The target was a tail protein identified in metagenomes, and the sequence used may be only one domain of it. The binder was a nanobody (VHH) of 120 residues.

Target sequence: MPIQDAPDGTLWTQIVDVVVDIPVPGAPAHETAVTKLARLATSSTSYGTVVSWTVTAAKIGVLRFVEMESDNYSKTRFQLTITGIVQFTDIQIESSLTLEWPDVKLAAAAVVLLEAKSSDGTAINVDGDILGKEVG

Starting binder: DVQLVESGGGLVQPGGSLRLSCAASGDTSNIRSMGWYRQAPGKQRELVATIKRFGGTDYADSVKGRFTISRDNAKNTVYLQMNSLRPEDTAVYYCNALVFVGRTDVENYWGQGTLVTVSS

The site lay mostly on strands, where the target presented L37, A38 and R39 alongside the acidic E67, E69, D127 and D129. Numbering is sequential along each chain and follows no antibody scheme. All structures and outcomes here came from a prediction model and may not reflect real binding. Each mutant was built on and compared with the reference, the best design up to that point.

## Mutant 1: I31V/G55I

The thing to know about I31V/G55I was that it greatly weakened the predicted interaction. In the reference, I31 in CDR1 made a backbone hydrogen bond to the target's R39, and G55 in CDR2 just grazed the target's E69. The mutant could not be placed reliably, and the loss could not be assigned to either substitution.

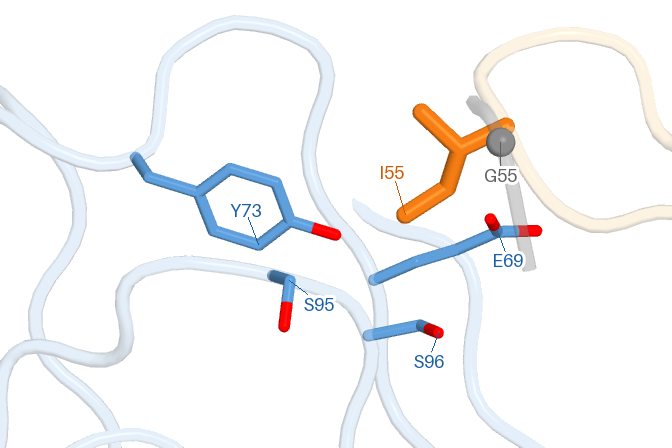
G55I near target E69, Y73, S95 and S96, with the old side chain gray, the new one orange and target residues blue. In every panel, a dashed line is a polar contact in that particular model; only those that persist from model to model count as bonds in the text.

## Mutant 2: G55Y

Engineered into the reference, G55Y loosened predicted binding. Tyrosine only brushed the target's E69, as glycine had, and the pose shifted. The ring thus added bulk without finding a partner.

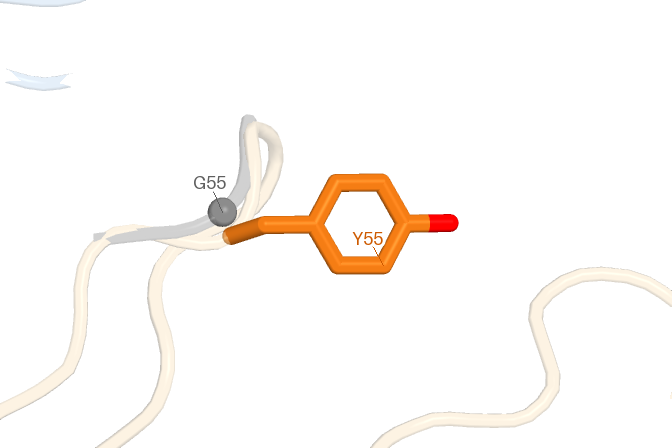
G55Y, with the old binder laid onto the new pose and no target residue close enough to draw.

## Mutant 3: G55R

With G55R, modelled binding was poorer. Arginine might have paired with the target's acidic E69, but the contact stayed marginal. Branched, aromatic and charged replacements had now all accompanied losses, suggesting that the loop relied on glycine's small size or backbone freedom.

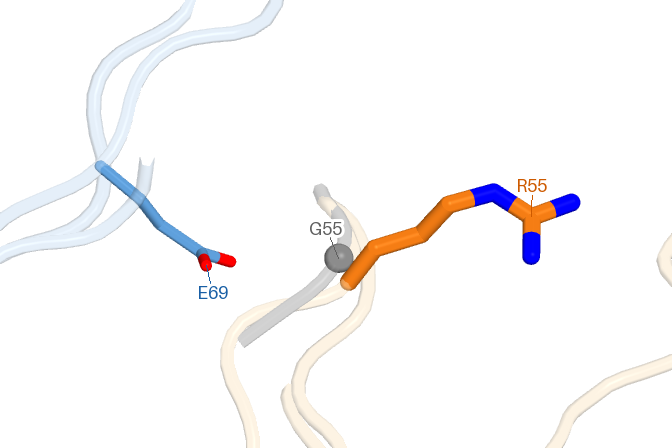
G55R beside target E69.

## Mutant 4: F54W/F100W

Applied to this binder, F54W/F100W was predicted to be highly detrimental. F54 in CDR2 had rested against the target's R39, E69, S70, D71, N125 and D127, with a backbone hydrogen bond to E69. F100 in CDR3 had covered the target's L37, A38 and R39. With both rings enlarged, no dependable pose emerged, perhaps because at least one site lacked room for tryptophan.

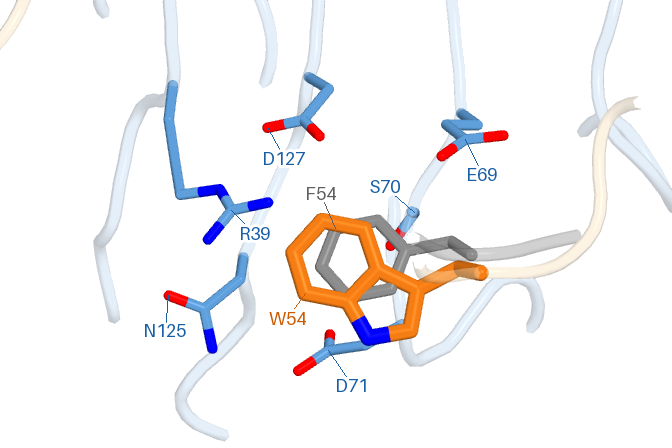
F54W laid onto the earlier pose, among target R39, E69, S70, D71, N125 and D127.

## Mutant 5: K52R

Next to the reference, the K52R variant was predicted to bind better. The CDR2 lysine had formed salt bridges with the target's E67 and D129 and lain against E69. Arginine kept the E67 bridge and the E69 contact but lost D129, while the binder's D58 came near the like-charged E67. These changes did not explain the gain, although arginine's broad guanidinium group plausibly suited the acidic surface. This mutant became the reference.

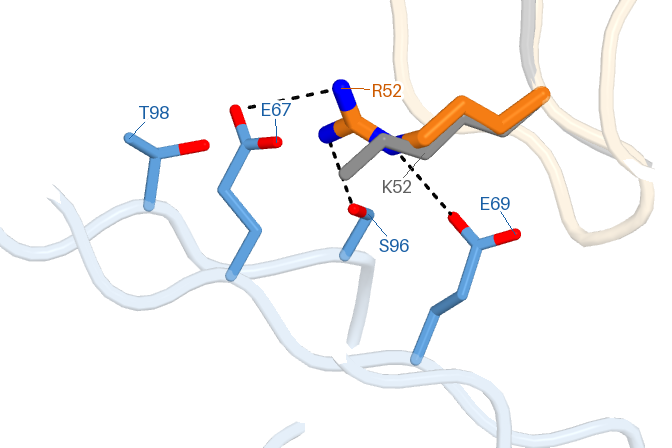
K52R with target E67, E69, S96 and T98, the old binder laid onto the new pose.

## Mutant 6: R32G

The R32G form was expected to grip the target far less tightly. Glycine removed the CDR1 side chain that had formed a salt bridge with the target's D129, and the model no longer settled on a pose. Position 32 appeared to be an anchor.

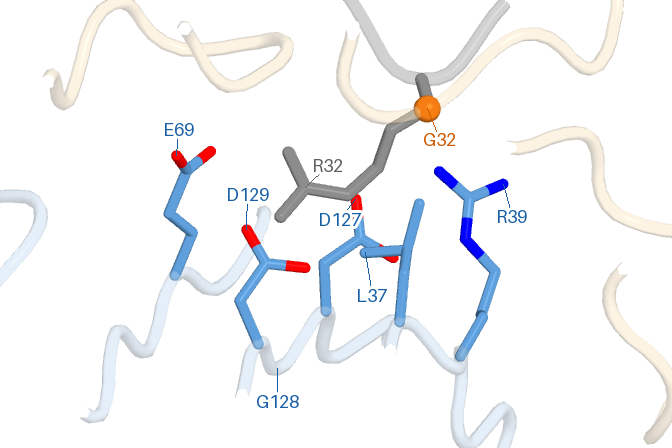
R32G near target L37, R39, D127 and D129.

## Mutant 7: R52L/F54G

R52L/F54G sharply weakened the computed interaction. Leucine could not replace R52's salt bridge to the target's E67, and glycine removed the ring that had spanned the target's E69, S70, D71, N125 and D127. No credible complex remained, and either loss might have sufficed.

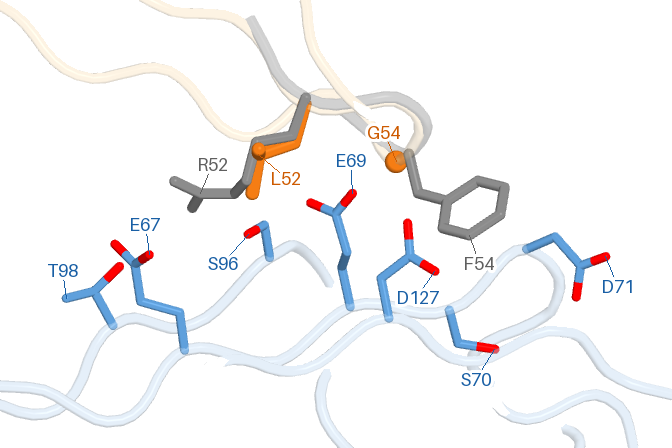
R52L/F54G laid onto the earlier pose, with target E67, E69, S70, D71 and D127.

## Mutant 8: R32Y/T104S

Introduced into the reference, R32Y/T104S loosened predicted binding severely, leaving the pose uncertain. Tyrosine gave up the charge that had paired with the target's D129. T104 in CDR3 had only skimmed the target's L37 and A38, so position 32 was the likelier cause, though it was not isolated.

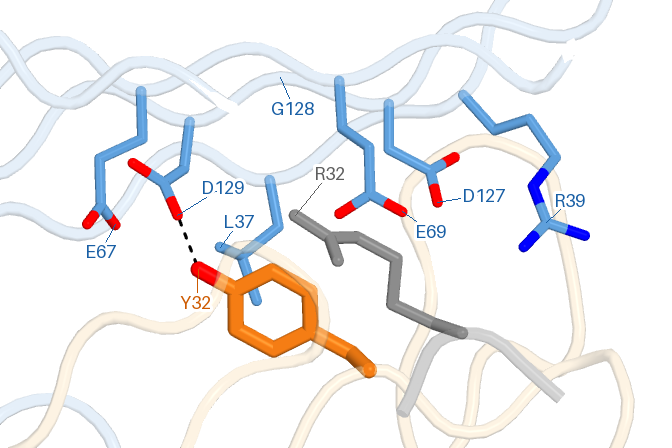
R32Y near target L37, R39, D127 and D129.

## Mutant 9: R103Y/N108L

Once R103Y/N108L was made, binding was likely to be much poorer. R103 in CDR3 had paired backbone to backbone with the target's R39 and hydrogen-bonded to the backbone of T49 and V50, whereas the binder's N108 had no lasting contact. The mutant had no trustworthy pose. Tyrosine probably could not reproduce arginine's reach and multiple donors, although N108L may have contributed.

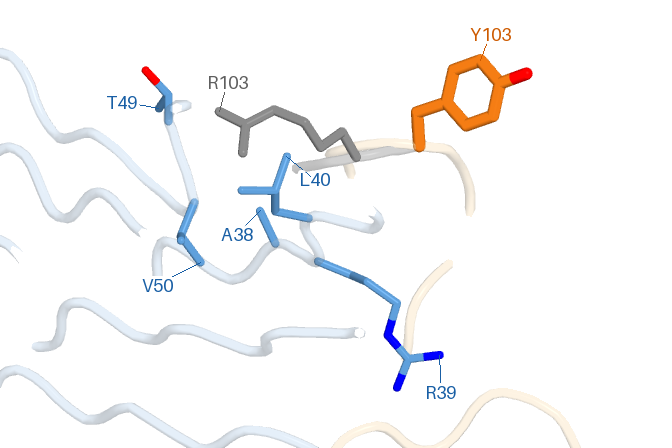
R103Y with target A38, R39, L40, T49 and V50.

## Mutant 10: R32Y/V106L

R32Y/V106L was predicted to be very damaging to binding. It removed the salt bridge to the target's D129 and enlarged V106, a CDR3 residue nestled against the target's L37. Again the binder could not be placed with confidence. Tyrosine at 32 had now fared badly with different partners, which cast suspicion on it without clearing V106L.

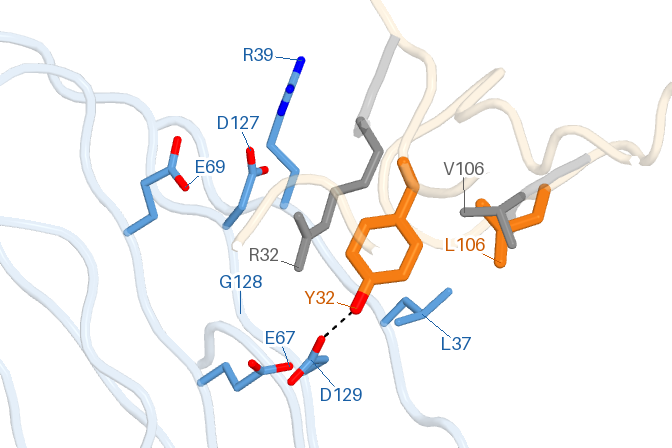
R32Y/V106L near target L37, R39, D127 and D129.

## Mutant 11: R32H/N108E

Compared with the reference, R32H/N108E bound better in the model. Histidine traded the salt bridge with the target's D129 for a hydrogen bond and also leaned against L37. The binder's R52 gained a hydrogen bond to the target's T98, while E108, like the asparagine before it, made no stable contact. Position 32 therefore seemed to need a polar link to D129 more than a full charge, though the substitutions were not separated. Both were carried forward.

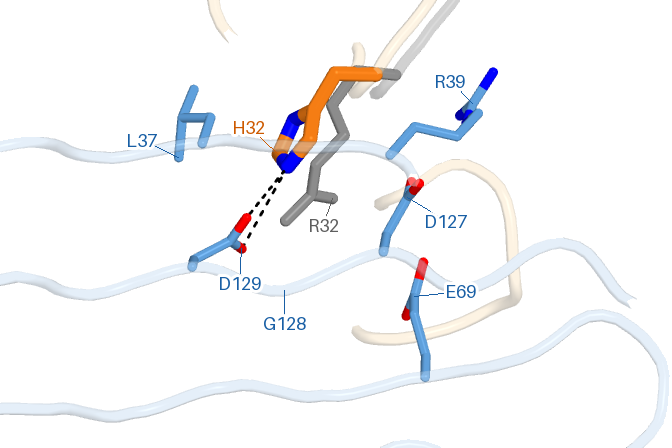
R32H with target L37, R39, D127 and D129.

## Mutant 12: H32Y/T57P

The H32Y/T57P form was predicted to hold the target much less tightly. Tyrosine lay against the target's L37 and D127 but lacked histidine's hydrogen bond to D129. Position 57 in CDR2 had no persistent contact before or after, yet hydrogen bonds were lost from the binder's R52 to T98 and from its G56 backbone to E69. Proline may have distorted CDR2, compounding the loss at 32.

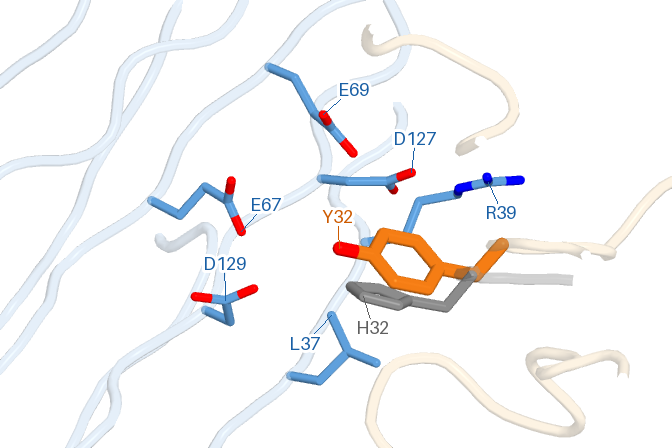
H32Y with target L37, R39, D127 and D129.

## Mutant 13: F100I

The point about F100I was that, on its own, it greatly weakened the modelled interaction. Phenylalanine had covered the target's L37, A38 and R39, and isoleucine yielded no reliable pose. Hydrophobicity alone was evidently insufficient. Given the earlier loss with the tryptophan pair, this patch probably favored a flat ring of phenylalanine's size.

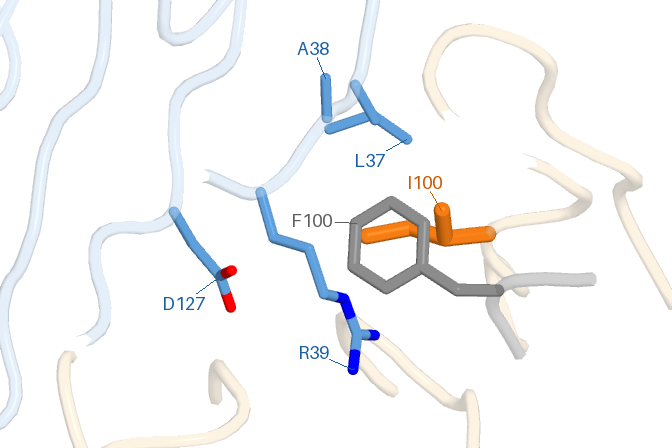
F100I with target L37, A38, R39 and D127.

## Mutant 14: R53Q/T104D

Built into the reference, R53Q/T104D tightened predicted binding. R53 in CDR2 had sat close to the target's R39, positive against positive. Glutamine removed that pairing, and the position gained a backbone hydrogen bond to the target's E69. D104 settled against the target's A38, which threonine had only skimmed, and the binder's R103 added a hydrogen bond to the R39 backbone. Charge relief and a closer CDR3 fit may both have helped. This mutant became the reference.

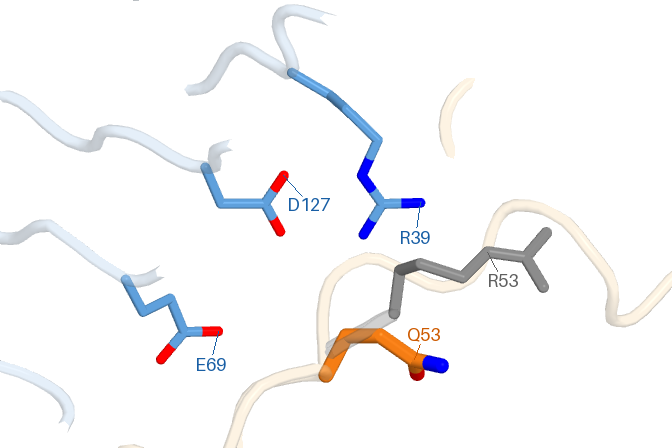
R53Q with target R39, E69 and D127.

## Mutant 15: I31F/Q53R

With I31F/Q53R, binding was expected to be poorer. F31 kept the backbone hydrogen bond to the target's R39, and R53 kept the one to E69, so that bond did not require glutamine. However, the like-charge pairing with R39 returned, and the binder's F54 lost contact with R39. This fitted a cost for positive charge at 53, though I31F may have shared responsibility.

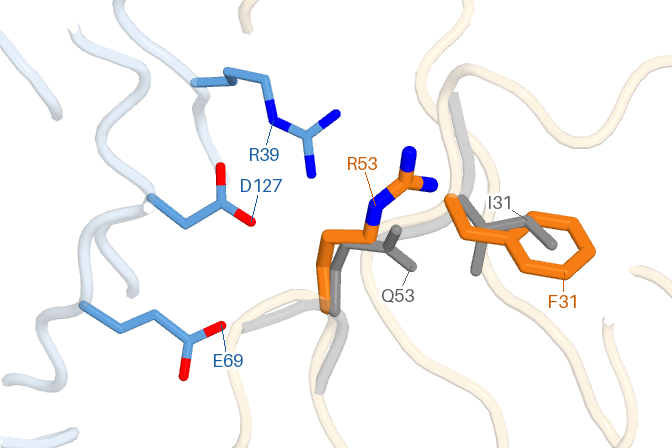
I31F/Q53R with target R39, E69 and D127, the old binder laid onto the new pose.

## What the predictions favored

The best design was mutant 14, which carried R32H/K52R/R53Q/T104D/N108E. It was predicted to bind far better than the starting binder, with a confidently modelled interface.

Final binder: DVQLVESGGGLVQPGGSLRLSCAASGDTSNIHSMGWYRQAPGKQRELVATIRQFGGTDYADSVKGRFTISRDNAKNTVYLQMNSLRPEDTAVYYCNALVFVGRDDVEEYWGQGTLVTVSS

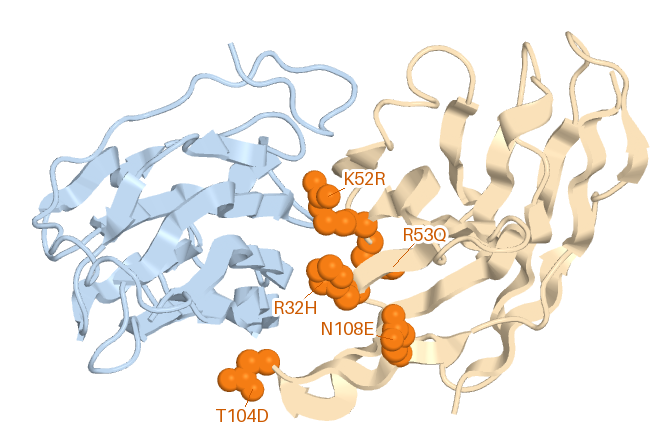
The final complex, with the target pale blue, the binder pale orange and side chains that differ from the start as orange spheres.

On the target's acidic surface, the predictions favored well-placed hydrogen-bond donors. Binder position 32 did best as histidine, reaching both D129 and L37. Position 52 favored arginine, which in the final design bridged E67 and E69 and hydrogen-bonded to S96 and T98. Beside it, F54 supplied broad aromatic contact, while the backbones of Q53, F54 and G56 held the target's E69.

Along the target's L37 to R39, the predictions favored phenylalanine at binder position 100, supported by V106, D104 and the backbone of I31, with R103 bonding to the target's backbone at R39, T49 and V50.

The clearest things to avoid were glycine at binder position 32, isoleucine at 100 and bulky side chains at 55. Evidence from paired substitutions also argued against tyrosine at 32 or 103, proline at 57, enlarging both phenylalanines together, and a positive charge at 53 facing the target's R39.